# Residue replacements in a minibinder against a Deinococcus DUF309 domain-containing protein

Target sequence: MRTELREGARLFNEGRYWEAHEAWEAFWRTATGNERIYVQSLILLAAALHKRWVHGRLTRRNYEKALRYLSALPDEFDGVRLQVLAREVEEALEDCRVRPRLPLLPEHGDS

Starting binder: ESEEEEIIEEDDRFVRKYFGLDKELEKLKKRLKKNPDLSNVEKERILKMMKEIEKMLDEVDEEEEKEEEEEKQ

A model of the two together, with the target as the first chain:
Amino acid sequence: MRTELREGARLFNEGRYWEAHEAWEAFWRTATGNERIYVQSLILLAAALHKRWVHGRLTRRNYEKALRYLSALPDEFDGVRLQVLAREVEEALEDCRVRPRLPLLPEHGDS
Amino acid sequence: ESEEEEIIEEDDRFVRKYFGLDKELEKLKKRLKKNPDLSNVEKERILKMMKEIEKMLDEVDEEEEKEEEEEKQ
């Protein structure tokens, strides 16, 4: 099961980026292959948003790194349209009222 | 392949270092808020620690930027 992955997504959708990263780090520790690349990109997106809105950092370094990891994955992964997610995060980096969203319900009925 | 894994690990190490320092900064902020009766000496010590952590946060970002610059070479 991907309990940590889903917990991180829930926290991310609530704008709790520090907490989302911590849940995702637990998954990242044992993840391999495309799942490791995917969760690394999520951790970097959370870091970008956290630095922007908690510390006022304008750099997009972590966002740019996330894009590189996302580009190594299929266009849709784990039920997520990756380019849509990347666009939403870019918008959220410019506007604190934009909340990027990850799906919280199973797309295929598997858990 | 092993170089790719080293890059992934290094990218995550920068994130973890930043978030770890930020956690320590938050603990110090809470200590000041929850202990209004601290002596001026103790308050000054905590404020100095907070400033040092804020500097370290900047240094993590600067170190990450340097690494990116070298990779583009």

All structures and binding effects here, however plausible, were computed rather than measured.

## D12Y+L25F+E68M

With D12Y+L25F+E68M, the binder was predicted to bind about as strongly as the starting design, which remained the current lead. Binder Asp12 had sat near the like-charged target Glu25, whereas tyrosine hydrogen-bonded to it and still touched Trp28. Binder Phe25 made no steady contact, and Met68 gave up a salt bridge to target Arg68. Gains and losses may have cancelled.

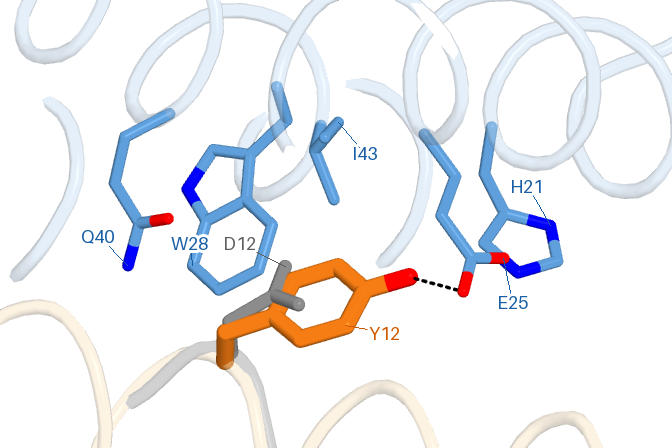
D12Y near target Glu25, Trp28, Gln40 and Ile43, with the old side chain gray, the new one orange and target residues blue. Here and below, any dashes link polar atoms that lie close in one sampled model; the discussion ignores those that don't recur across predictions.

## F19Y+D61E

F19Y+D61E likely disfavored complex formation and was dropped. Binder Phe19 had nestled against target Trp18, His21, Ala47 and His50, with a backbone hydrogen bond to Trp18. Tyrosine kept only the packing against Trp18 and His21, suggesting little room for a hydroxyl. Binder Glu61 also retained the salt bridge to target Lys51 but not to Arg57.

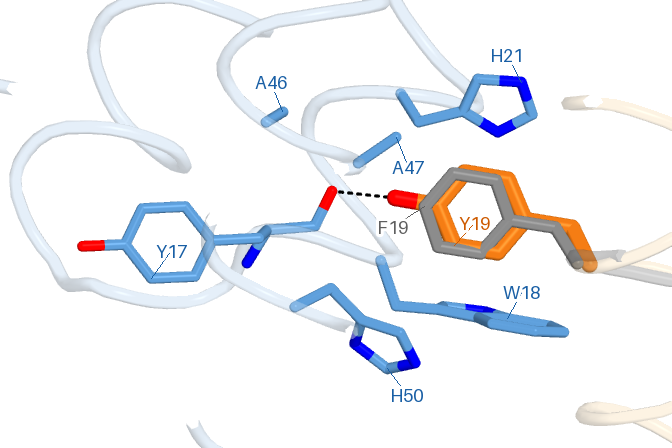
F19Y among target Trp18, His21, Ala47 and His50.

## E5Q+I8W+E9W

For the E5Q+I8W+E9W mutant, predicted affinity fell sharply. Binder Glu5 and Glu9 had both paired with target Arg36, and neither replacement held a steady contact. At binder position 8, isoleucine had lain against target Trp28, Gln40 and Tyr69, but tryptophan reached only Tyr69. Lost charge pairing and excess bulk could both have contributed.

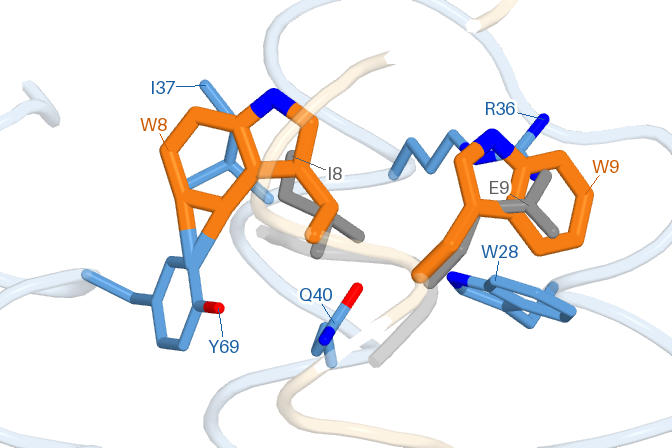
I8W and E9W beside target Trp28, Arg36, Gln40 and Tyr69.

## D11P+E65Y

Given D11P+E65Y, the binder was expected to bind far less strongly. Binder Asp11 had formed a salt bridge with target Lys65 and a hydrogen bond with Tyr69. Proline, which tends to disrupt helices, instead faced target Glu25, Trp28 and Ile43 in a shifted pose. On the second helix, binder Tyr65 touched target Arg61 but could not pair with its charge.

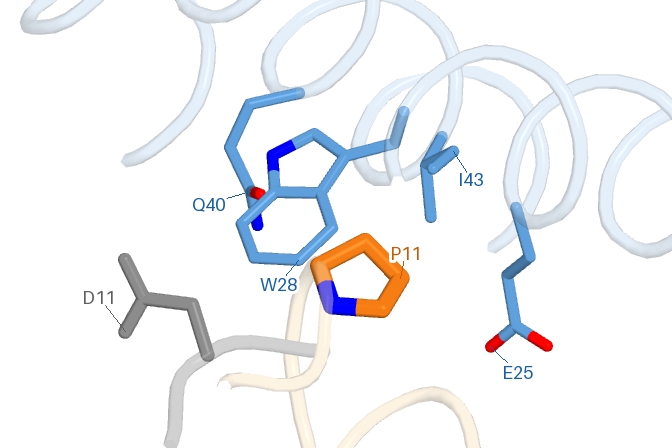
D11P near target Glu25, Trp28, Gln40 and Ile43, with the old binder laid onto the new pose.

## D22R+K23L

D22R+K23L likely left complex formation about unchanged, so it was not carried forward. Binder Asp22 had hydrogen-bonded to target His50 and His55. Arginine kept the bond to His55 and rested against both rings, while binder Leu23 touched target Trp18 as lysine had. Negative charge at position 22 therefore seemed dispensable.

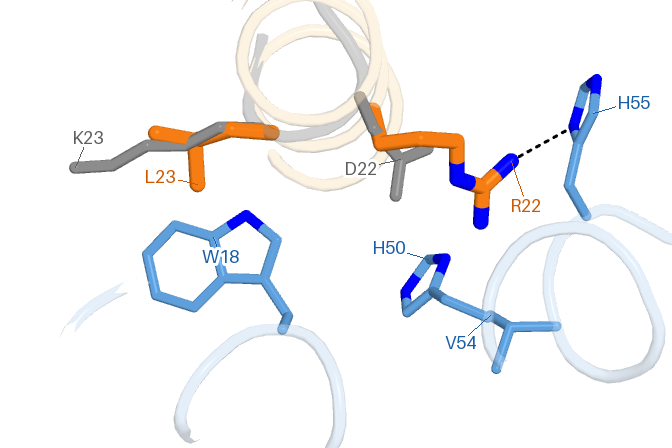
D22R and K23L next to target Trp18, His50 and His55.

## D11Q+F19T

For D11Q+F19T, computed affinity dropped steeply, and the mutant could not be placed reliably on the target. That left no new contacts to interpret. Plausibly, removing both the charge that paired with target Lys65 and the large side chain beside target Trp18 and His21 cost too much anchoring.

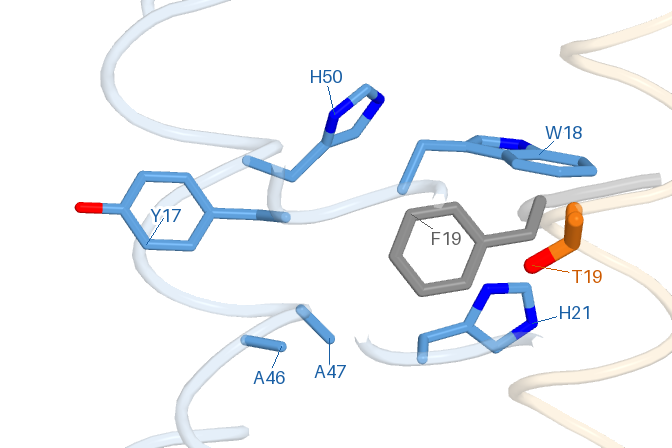
F19T near target Trp18, His21, Ala47 and His50, with the mutant laid onto the earlier design's pose.

## Y18H+L57M

Once edited by Y18H+L57M, the binder was predicted to bind much more weakly. Binder Tyr18 had leaned on target Lys51 and His55 and hydrogen-bonded to Arg57, but the smaller, more polar histidine touched only Lys51. Binder Met57 made firmer contact with target His55 than leucine had, apparently without compensating.

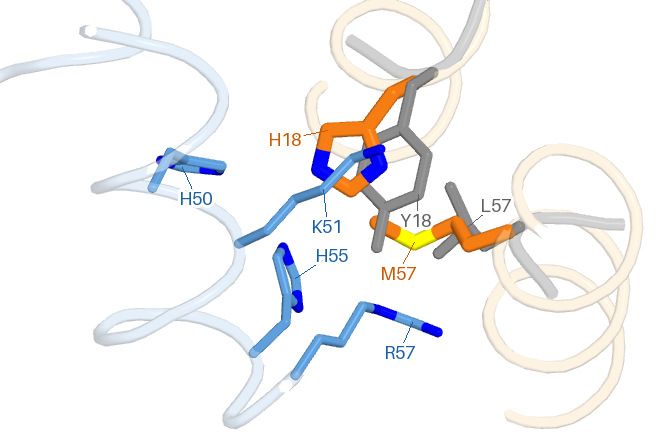
Y18H and L57M beside target Lys51, His55 and Arg57.

## L57A+D58L

L57A+D58L likely worked against complex formation. Binder position 57 only grazed the target before and after. Binder Asp58, however, had formed a salt bridge with Arg57 in a target loop, which leucine could merely lie against. Binder Tyr18 also lost its hydrogen bond to that arginine, so the arginine probably needed a polar partner.

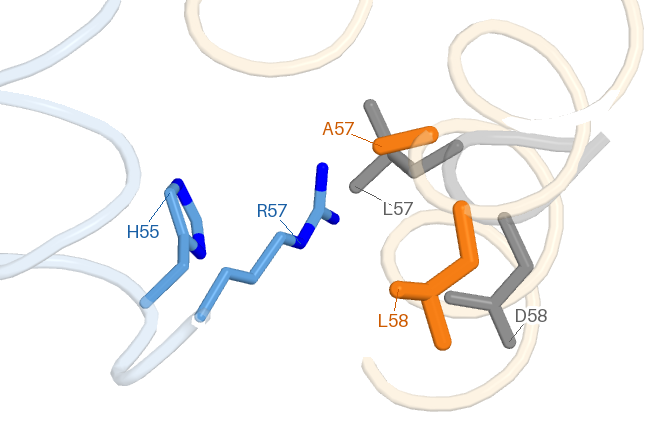
D58L and L57A near target His55 and Arg57.

## E9Y+R16H

Modelled affinity of the E9Y+R16H mutant fell a long way. Binder position 9 left target Trp28 and Arg36 for Ile37 and Tyr69, and binder Ile8 lost Trp28 and Gln40. Binder His16 added a hydrogen bond to target Glu25, which arginine had only touched. The displaced start of the first helix looked the likelier problem.

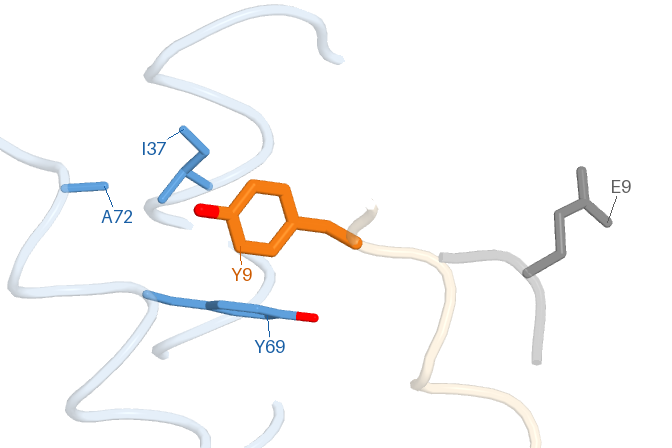
E9Y near target Ile37, Tyr69 and Ala72, with the old binder laid onto the new pose.

## E3A+F19M+E68D

Carrying E3A+F19M+E68D, the binder was expected to bind more strongly, and it became the current lead. Binder Met19 preserved phenylalanine's contacts with target Trp18, His21, Ala47 and His50, perhaps fitting more easily through its flexibility. Binder Asp68 formed salt bridges with target Arg61 and Lys65 in place of Arg68. Binder position 3 had no steady contact either way. No single replacement could be credited.

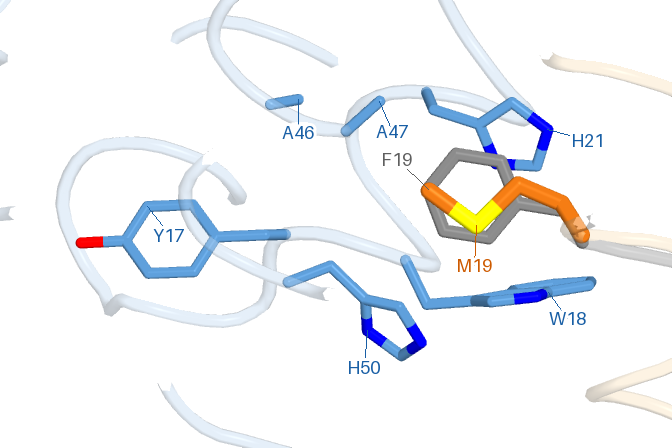
F19M among target Trp18, His21, Ala47 and His50.

## D12H+Y18F

D12H+Y18F likely favored complex formation, and both replacements joined the current lead. Binder His12 lay against target Glu25 and Trp28, presumably relieving the repulsion between aspartate and Glu25. Binder Phe18 lost the hydrogen bond to target Arg57 but still covered Lys51, His55 and Arg57, suggesting that the ring mattered more than the hydroxyl.

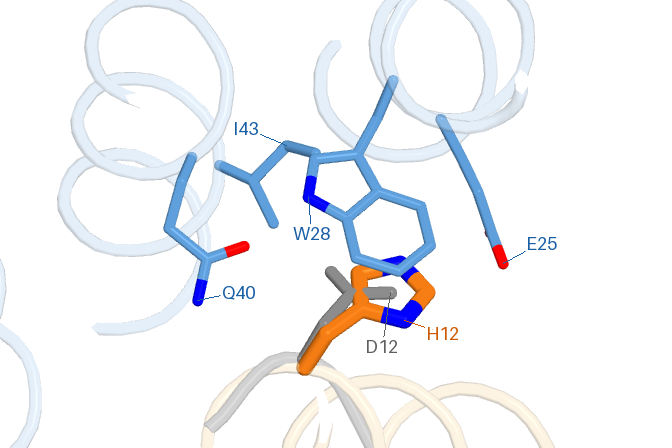
D12H beside target Glu25, Trp28, Gln40 and Ile43.

## L25N+L57W

For L25N+L57W, predicted affinity fell relative to the current lead. Both binder leucines had only brushed the target. Asn25 made no steady contact, Trp57 settled against target His55, and binder Lys23 lost target Trp18. These small changes did not clearly explain the result.

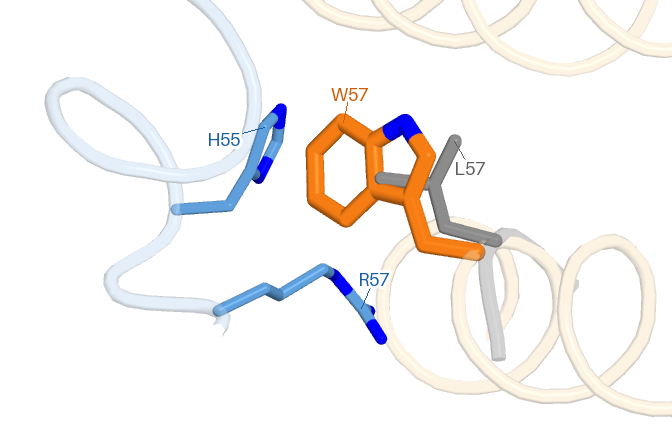
L57W next to target His55 and Arg57.

## H12A+F18Q

With H12A+F18Q, the binder was predicted to hold the target far less tightly. Binder Ala12 still touched target Trp28 but no longer reached Glu25. Binder Gln18 hydrogen-bonded to target Asn62 and abandoned Lys51, His55 and Arg57. That bond was probably a poor substitute for an aromatic ring's broad contact.

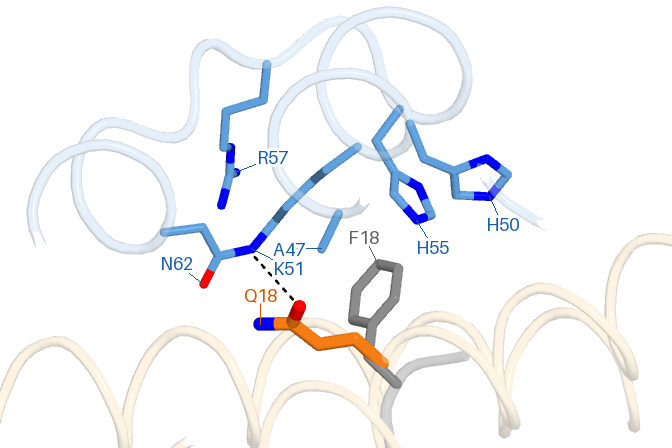
F18Q near target Lys51, His55, Arg57 and Asn62.

## R16H+D61E

R16H+D61E likely had little effect on complex formation, and the current lead stayed. Binder Arg16 had been near the like-charged target Arg29, while histidine hydrogen-bonded to target Glu25. Binder Glu61 this time kept the salt bridges to both target Lys51 and Arg57. This hinted that F19Y and E9Y had caused the earlier losses, although the backgrounds differed.

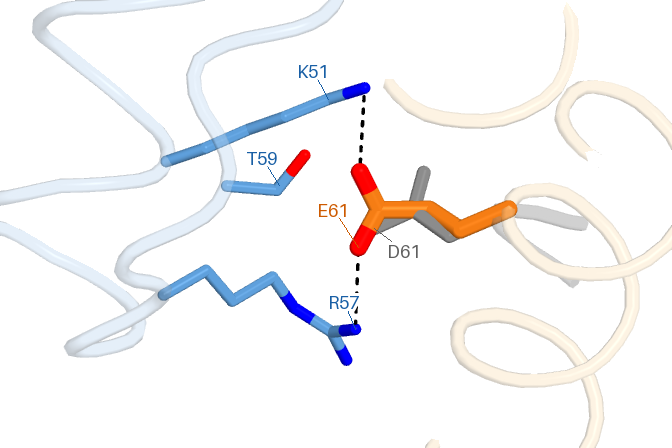
D61E beside target Lys51, Arg57 and Thr59.

## D22L+D68Q

Computed affinity for D22L+D68Q was far below that of the current lead. Binder Leu22 touched target His50 and His55 but could not hydrogen-bond to them. Binder Gln68 traded the salt bridges with target Arg61 and Lys65 for a hydrogen bond to target Glu64. Binder Phe18 also slipped off target His55 and Arg57, so the damage may have been spread across both helices.

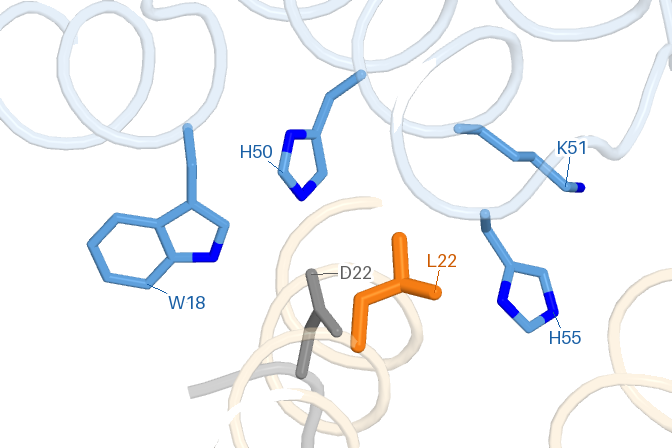
D22L near target Trp18, His50 and His55.

## I8F+D22S

Edited by I8F+D22S, the binder was expected to bind more strongly and became the current lead. Binder Phe8 kept isoleucine's contacts with target Trp28, Gln40 and Tyr69 and extended to Arg36 and Ile37, apparently filling a site where tryptophan had fitted poorly. Binder Ser22 preserved the hydrogen bonds to target His50 and His55 without a charge. Binder Glu5 lost its salt bridge to target Arg36, evidently an affordable cost.

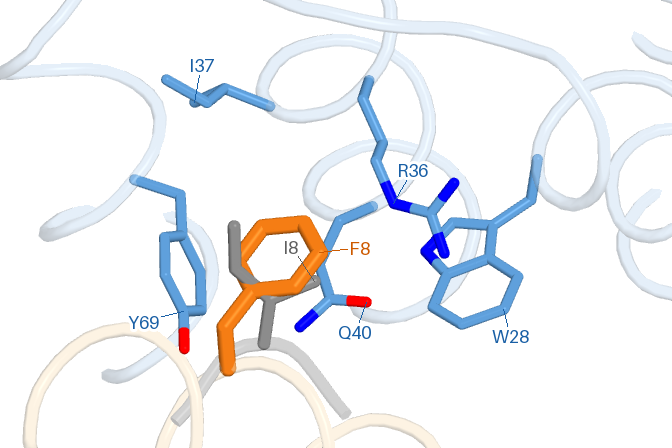
I8F among target Trp28, Arg36, Ile37, Gln40 and Tyr69.

## The final design

The best design combined E3A+I8F+D12H+Y18F+F19M+D22S+E68D. It had a confidently modelled interface and was predicted to bind far more strongly than the start.

Final binder: ESAEEEIFEEDHRFVRKFMGLSKELEKLKKRLKKNPDLSNVEKERILKMMKEIEKMLDEVDEEEEKEDEEEKQ

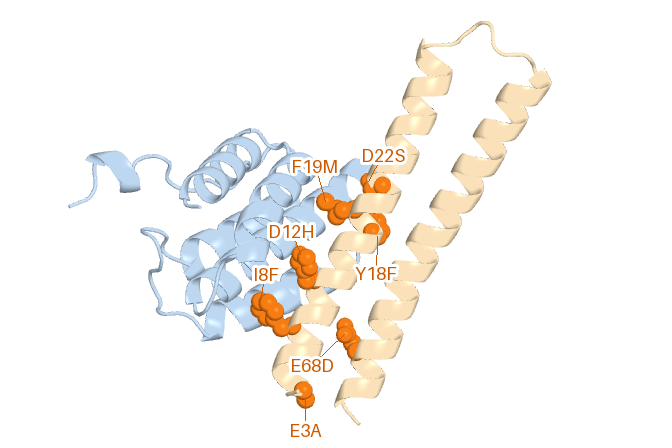
The whole final complex, with the target pale blue, the binder pale orange and side chains that differ from the start as orange spheres.

## What the predictions favor

Because replacements came in groups, these preferences are inferences. On the binder's first helix, the predictions favored nonpolar anchors: Phe8 between target Trp28 and Tyr69, Phe18 across target Lys51, His55 and Arg57, and Met19 against target Trp18, His21, Ala47 and His50. Binder Val15, against target Ile43 and Ala47, was never varied.

Between the anchors, they favored an uncharged ring such as histidine at binder position 12, facing target Glu25, and a hydrogen-bonding side chain such as serine at 22, facing target His50 and His55.

The target's basic residues appeared to want acidic partners: binder Glu9 for Arg36, Asp11 for Lys65, and the second helix's acids at 58, 61, 64, 65 and 68 for Lys51, Arg57, Arg61 and Lys65.

The binder replacements to avoid, by these predictions, were tryptophan at 8, aromatics at 9, proline or glutamine at 11, histidine or glutamine at 18, tyrosine or threonine at 19, and leucine at 22 or 58.